# Design review: a minibinder against a DUF5615 domain-containing protein

Target, the DUF5615 domain-containing protein from a Chloroflexota bacterium: MRLLLDEQQDPAIAQSLRKEGLDVIAVAERPELREISDADVLAAAIADRRAVVTEDVRDFTVLHRRFLEQGRTHYGIVFTSRTRLPRHKAGRRALLAALRSMLGTHESEDALRDQLIWLG

Starting minibinder, 71 residues: QEIEGIILQRQNDGRYLIVLLGKDSPDDEYVLEVILIDTKEELKKVAEEVKKEANEKVKEELKEFIKEVEQ

Computed backbone of the complex, before any changes:
């Protein structure tokens, strides 16, 4: 399983997971991916065989429906919640642990194909 | 508000996911509610509540999902 964190996610999370040998990148780390639309973020994730990690439930749920209606597939969309996984240090640790556990349980890039997944 | 769309799946952690969708126009879909459910018994109860406000397409999707879960 390979992840792309959207622009609102802390790139330090991706950096920490990569130090553990897990394949995670962040939009914030890639100048060519910054300031593009959510549709373009999802398309970029698909081209690189990555699931998207995002807090933007509304936009990515609609994109999920539109992509599948067009006969397009994706490698998964993982939703994080500010209520359960806040952005402060304790919440960052919890998000890191949840992503580590998900990545450790599912090795295939197809594990989350065409699914919406709520962490927490 | 009428439920005009639905997403149904079993998550990798074994929970059941229901996303209820409404429409402001044919091309403007939006999320009404996200429901995570732990058991088949709770899933069936939530499905009956959803059917009360759902259109026929959503009712049929629910029926098919329940059949798949029970197999």
């Amino acid at each position: 399983m390979r992840l792309l964190l959207d622009e609102q996610q802390d790139p330090a999370i991706a950096q920490s997971l990569r130090k553990e040998g897990l394949d995670v990148i962040a939009v914030a780390e890639r100048p060519e991916l910054r300031e593009i639309s959510d549709a373009d973020v999802l398309a970029a994730a698909i081209a690189d065989r990555r699931a998207v990690v995002t807090e933007d439930v509304r936009d990515f749920t609609v994109l999920h429906r539109r992509f599948l209606e067009q006969g397009r597939t994706h490698y998964g969309i993982v939703f994080t919640s500010r209520t359960r996984l806040p952005r402060h240090k304790a919440g960052r640790r919890a998000l890191l642990a949840a992503l580590r556990s998900m990545l450790g349980t599912h090795e295939s890039e197809d594990a989350l194909r065409d699914q919406l997944i709520w962490l927490g | 508000q009428e439920i005009e769309g639905i997403i149904l799946q079993r998550q990798n952690d074994g929970r059941y996911l229901i996303v209820l969708l409404g429409k402001d126009s044919p091309d403007d879909e939006y999320v009404l509610e996200v429901i995570l459910i732990d058991t088949k018994e709770e899933l069936k109860k939530v499905a009956e509540e959803v059917k009360k406000e759902a259109n026929e397409k959503v009712k049929e999707e629910l029926k098919e999902f329940i059949k798949e879960v029970e197999q």

The site combined a target helix bearing T61 and R65, a target strand running from Q115 to W118, and neighbouring loops. The binder met it with three strands. The first hydrogen-bonded to the target's backbone through Q9 and Q11, while the second and third laid mostly aliphatic side chains against the helix and W118.

All structures and effects on binding described here were computed, and none was measured. Each design made one substitution in the incumbent, the best design up to that point, and was compared with it.

## The binder's sheet around target W118

L17R put arginine into the binder's second strand, where leucine had rested against target L116 and W118. The variant behaved in prediction as a severely compromised binder and was dropped. It could not be placed on the target with confidence, but a plausible cause was the cost of burying a charge against two hydrophobic side chains.

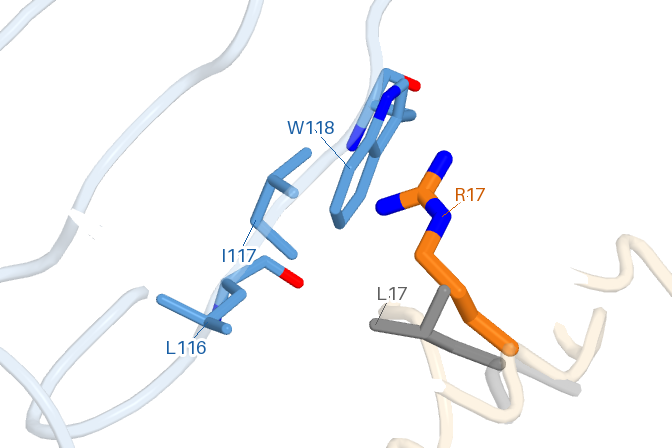
L17R is laid onto the earlier design's pose, with the old side chain gray, the new one orange, and target L116, I117 and W118 blue. In every panel, a dashed line is a polar contact in that particular model; the discussion ignores those that don't recur across predictions.

V34I lengthened a third-strand valine that lay against target W118. In the model it left complex formation essentially unaffected, so valine stayed. Isoleucine kept W118 and reached target V57, but binder Q11, L17 and V19 each gave up some packing. The gains and losses may have cancelled.

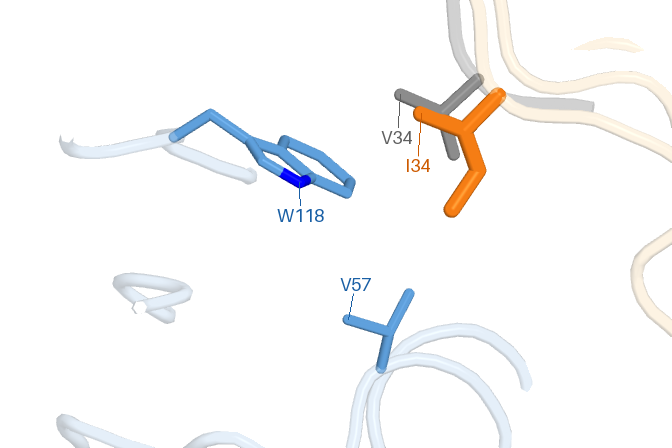
V34I is shown with target V57 and W118.

V19I made the same exchange in the second strand, at another valine touching target W118. The complex was predicted to be tighter than with the incumbent, and the substitution was carried forward. Isoleucine now leaned on target T61 instead, and binder L17 also lost its contact with W118. The added methyl group probably helped by reaching the helix while preserving the β-branched shape that suits a strand.

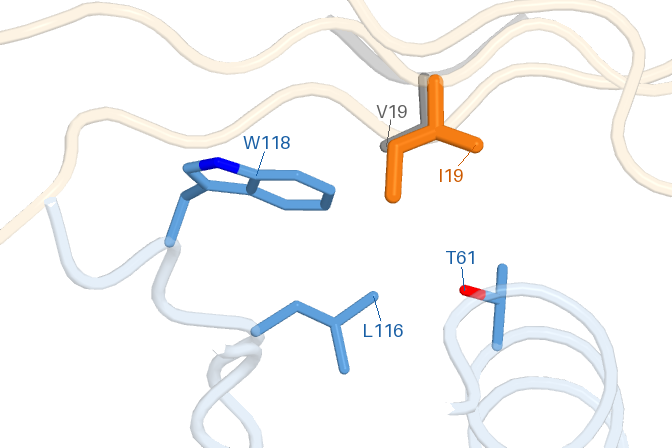
V19I is shown with target T61, L116 and W118.

Q11M replaced a first-strand glutamine that lay against target I117 and hydrogen-bonded to the backbone of target W118. With this substitution, the target was expected to find the binder a far looser partner, and glutamine was retained. No reliable arrangement of the complex emerged. Methionine has a similar length but lacks the amide, which suggested that hydrogen bonding to the target strand helped hold the binder in register.

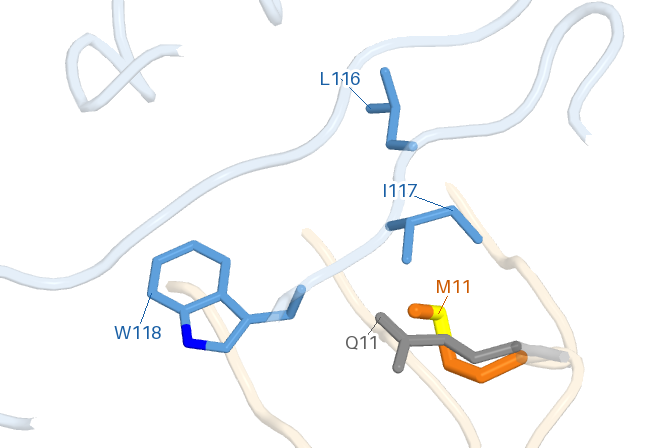
Q11M is laid onto the earlier design's pose beside target L116, I117 and W118.

## The third strand and the loop before it

E29W exchanged a third-strand glutamate that had both packed against target R65 and formed a salt bridge with it. The variant gained a great deal of predicted affinity and became the incumbent. Tryptophan lay against target R65 and E69 and hydrogen-bonded to the latter. Elsewhere, binder L17 and I19 both regained target W118, although L17 lost target L116 and binder I7 lost R65. The indole probably repaid the missing salt bridge by offering arginine a broad face and E69 a hydrogen-bond donor in place of a like charge.

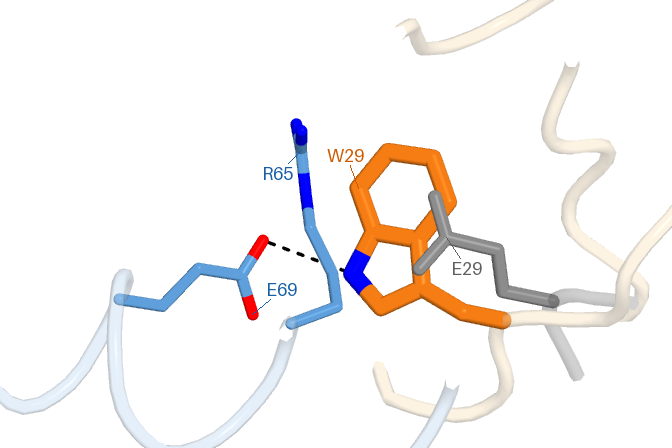
E29W is shown with target R65 and E69.

D27A trimmed a binder loop aspartate that only grazed target R66. The variant was modelled as roughly equivalent to the incumbent and was not adopted. Alanine made no consistent contact with the target, so the aspartate had apparently contributed little despite the opposite charge nearby.

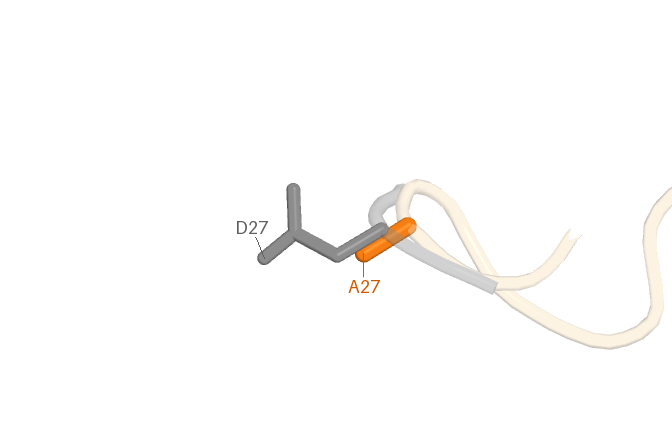
D27A is shown with no target residue close enough to be drawn.

L36Y introduced an aromatic ring at a third-strand leucine that sat against target W118. It was predicted to disfavor complex formation strongly, and the incumbent stood. The variant had no dependable binding geometry to inspect. Tyrosine may have been too long and rigid for the space beside the target's indole.

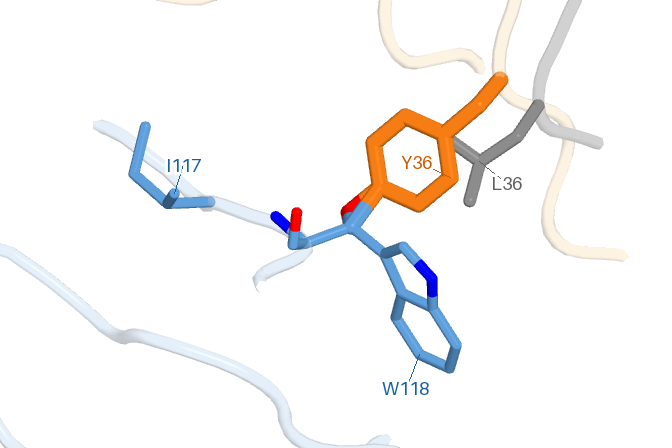
L36Y is shown with target I117 and W118.

L36P put proline in place of the same leucine on target W118. The computed complex was far looser than with the incumbent, and leucine again stayed. Proline still touched W118, but binder I19 no longer did, and binder R15 lost its hydrogen bond to the backbone of target G120. Proline lacks a backbone NH and fits poorly in strands, so it may have distorted the sheet.

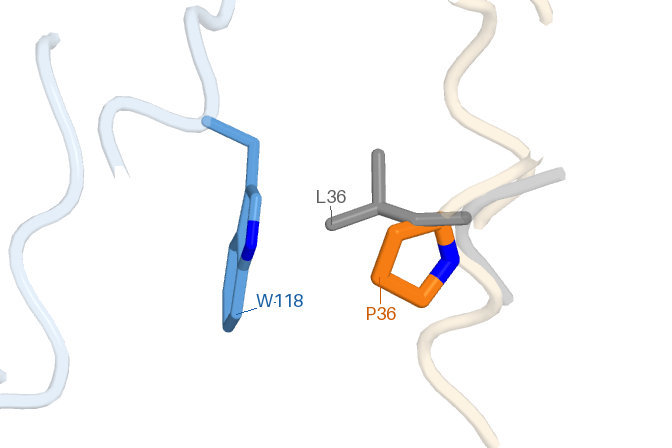
L36P is shown with target W118.

## Between the target's helix and strand

I19L moved the branch point of the second-strand residue that bridged target T61 and W118. The target was predicted to find this binder a much looser partner, so isoleucine was kept. Leucine only brushed target V57, T61 and L116, and binder L17 shifted from W118 to L116. Because the two side chains are isomers, shape was a likelier cause than size or hydrophobicity.

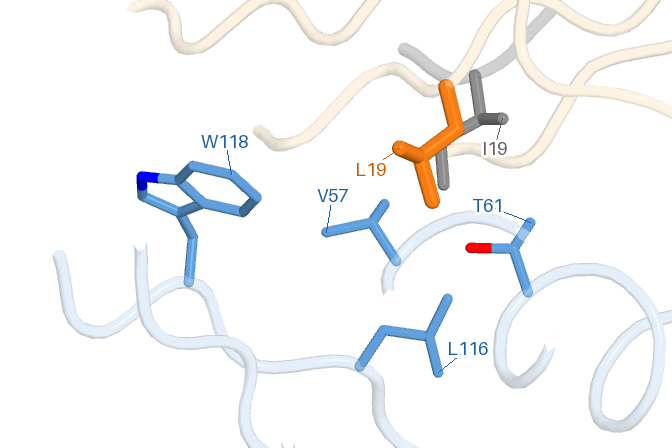
I19L is shown with target V57, T61, L116 and W118.

V31D placed an acid in the third strand, where valine contacted target R58 and T61 and made a backbone hydrogen bond to R58. The variant lost much of its modelled affinity and was set aside. Aspartate stayed against R58 but formed no salt bridge, and both the hydrogen bond and the T61 contact disappeared. Binder L17 and I19 also came off target W118. Nonpolar packing seemed to matter more here than complementary charge.

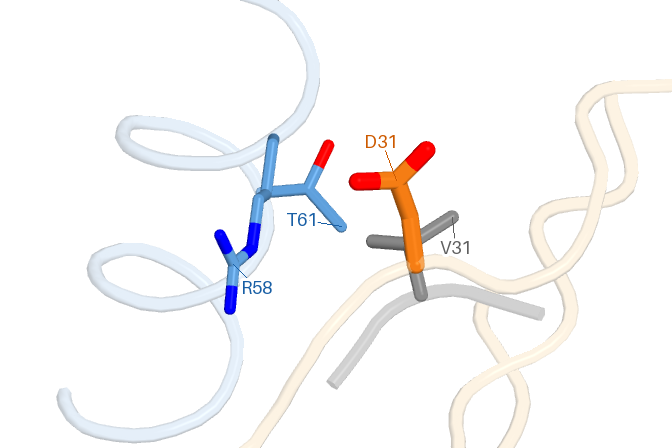
V31D is shown with target R58 and T61.

V31S tried a small, neutral, polar residue at the same valine beside target R58 and T61. In prediction it behaved as a badly compromised binder, and valine remained. Serine preserved the backbone hydrogen bond and the packing with R58, yet T61 was lost, and binder L17 and I19 again left target W118. This pointed to the missing methyl groups as the problem both substitutions shared.

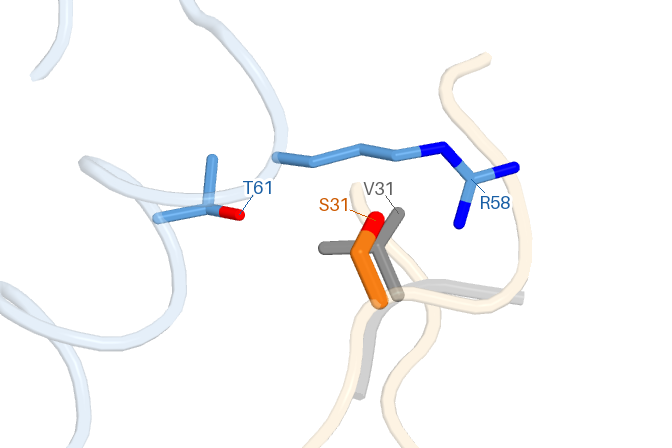
V31S is shown with target R58 and T61.

L17K brought lysine to the second-strand leucine, which in this incumbent rested on target W118. The substitution was computed to disfavor complex formation heavily and was discarded. As with arginine, the binder's placement was uncertain. Both results suggested that this hydrophobic patch could not accommodate a long, positively charged side chain.

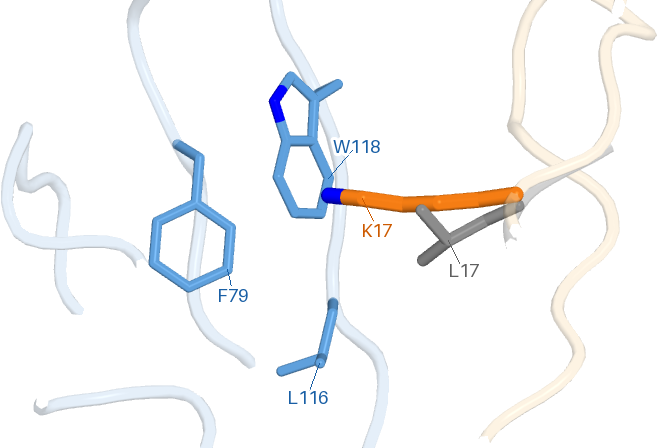
L17K is laid onto the earlier design's pose beside target F79, L116 and W118.

## The first-strand loop and the face against the helix

N12L changed an asparagine in the loop after the binder's first strand, where it hydrogen-bonded to target H106. The resulting complex was predicted to be tighter, and this design became the incumbent. Leucine gave up the hydrogen bond and settled among target M102, H106, L112 and I117. Covering that largely nonpolar patch was probably worth more than a polar contact for which water could compete.

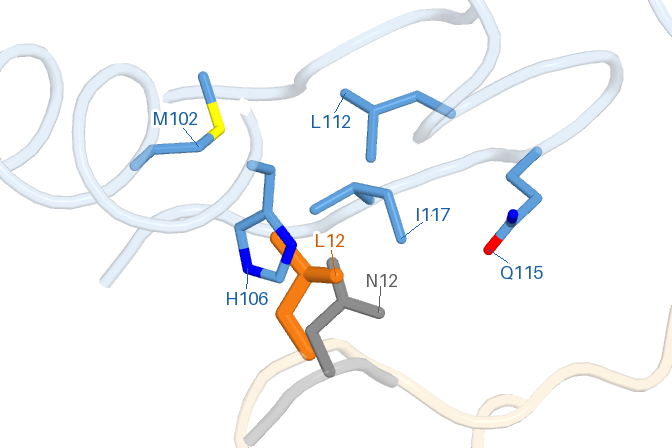
N12L is shown with target M102, H106, L112, Q115 and I117.

V31S was then made in the new incumbent, whose valine still contacted target R58 and T61. The target was expected to find the variant a far looser partner, and it was not kept. As before, serine held R58 but lost T61, while binder L17 and I19 parted from target W118. The added loop contacts evidently could not compensate.

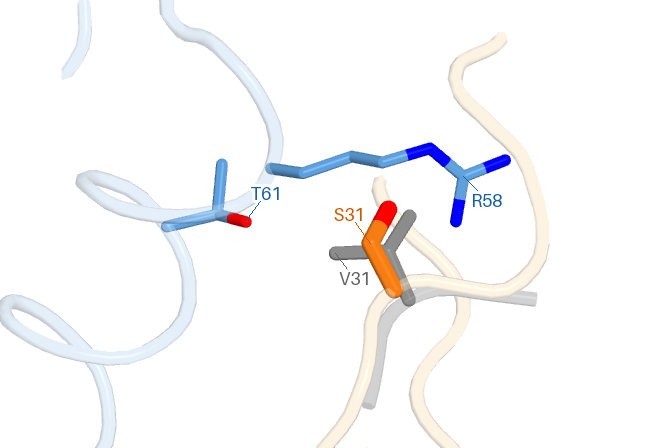
V31S is shown again with target R58 and T61.

I7H replaced a first-strand isoleucine that lay against target H64 and L116. The variant lost predicted affinity, leaving the incumbent in place. Histidine kept both partners, but binder L21 lost target R65, and binder L17 and I19 lost target W118. The flat, more polar ring may have changed how the sheet was seated.

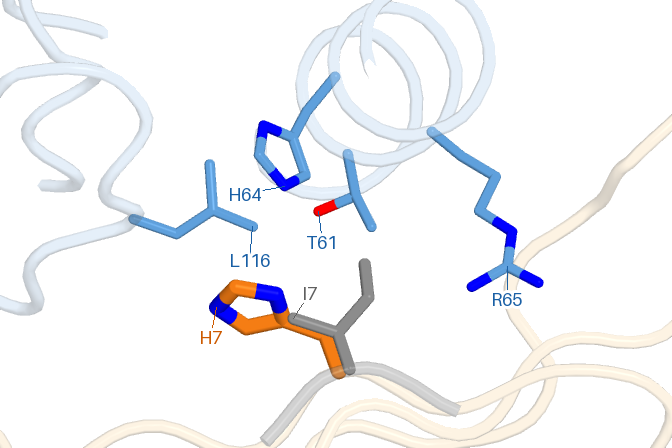
I7H is shown with target T61, H64, R65 and L116.

I19Y enlarged the second-strand isoleucine between target T61 and W118. The variant was modelled as a greatly weakened binder and was dropped. Tyrosine reached target T61, F79 and L116 and hydrogen-bonded to W118. However, binder V31 lost its backbone hydrogen bond to target R58, and binder L36 lost W118. The ring probably made its own contacts at the price of displacing the third strand.

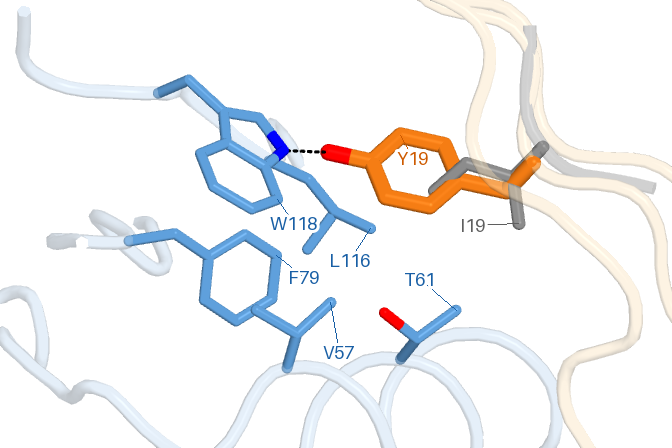
I19Y is shown with target V57, T61, F79, L116 and W118.

## The first strand beside target Q115

Q9K replaced a first-strand glutamine that packed against target Q115 and L116 and hydrogen-bonded to the L116 backbone. Predicted complex formation was about the same, and glutamine stayed. Lysine bonded to the backbone of target D114 instead, which may have offset the lost contacts. Binder L17 and I19 left target W118 here too, so that shift alone could not explain the earlier losses.

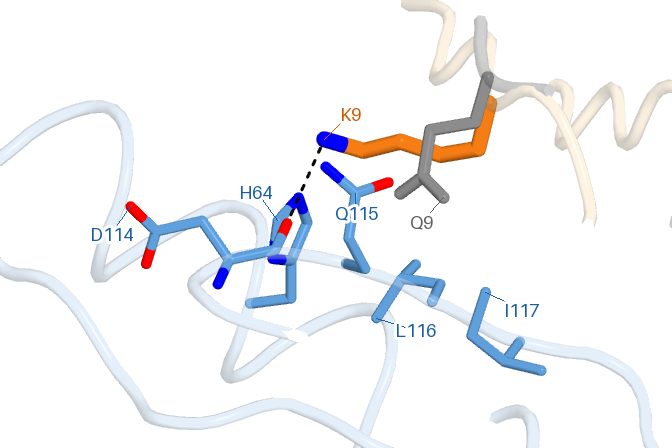
Q9K is shown with target H64, D114, Q115, L116 and I117.

R10Q removed the charge from a first-strand arginine in only marginal contact with target Q115 and I117. The modelled complex was little different from the incumbent's, and the substitution was not taken up. Glutamine merely skimmed Q115, consistent with a side chain that contributed little to the interface.

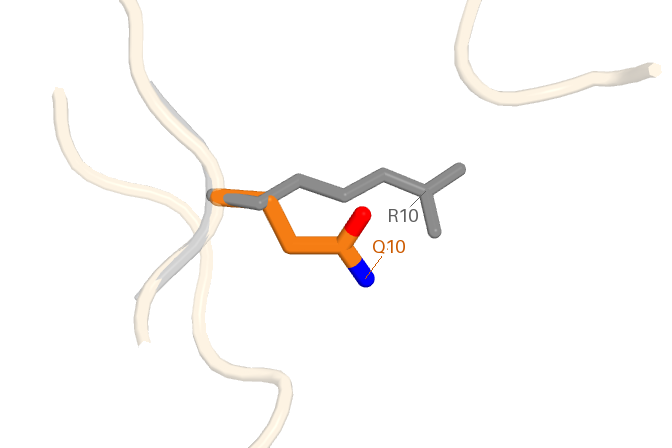
R10Q is shown with no target residue near enough to be drawn.

## The whole interface

The best design combined V19I, E29W and N12L and was predicted to bind far better than the start.

Final sequence: QEIEGIILQRQLDGRYLIILLGKDSPDDWYVLEVILIDTKEELKKVAEEVKKEANEKVKEELKEFIKEVEQ

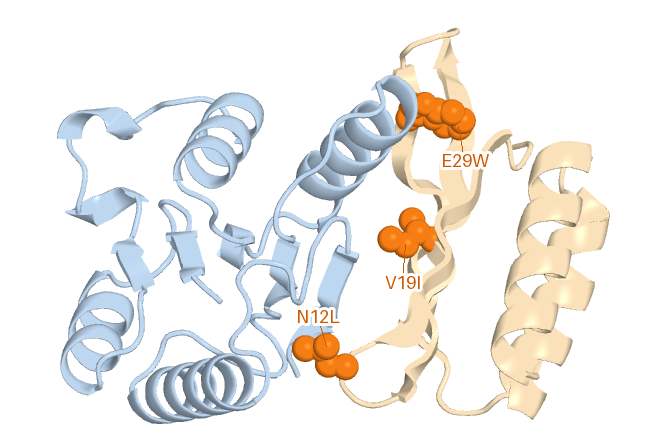
The final complex is shown with the target pale blue, the binder pale orange, and the side chains changed by N12L, V19I and E29W as orange spheres.

The predictions favored a closely fitted aliphatic centre, with binder L17, I19, V31, V34 and L36 covering target T61 and W118. On the binder, position 19 did best with isoleucine, ahead of valine and far ahead of leucine or tyrosine. Position 31 favored valine, positions 17 and 36 leucine, and nearby position 7 isoleucine over histidine. Position 34 accepted either valine or isoleucine.

Around that centre, the predictions favored glutamine at binder position 11 to hydrogen-bond with the target strand, leucine at 12 to cover the patch around target M102 and L112, and tryptophan at 29 against target R65 and E69. Binder positions 9, 10 and 27 each tolerated the one substitution tried. The changes to avoid, by the same predictions, were positive charge at 17, small polar or acidic residues at 31, tyrosine at 19 or 36, proline at 36, and loss of the amide at 11.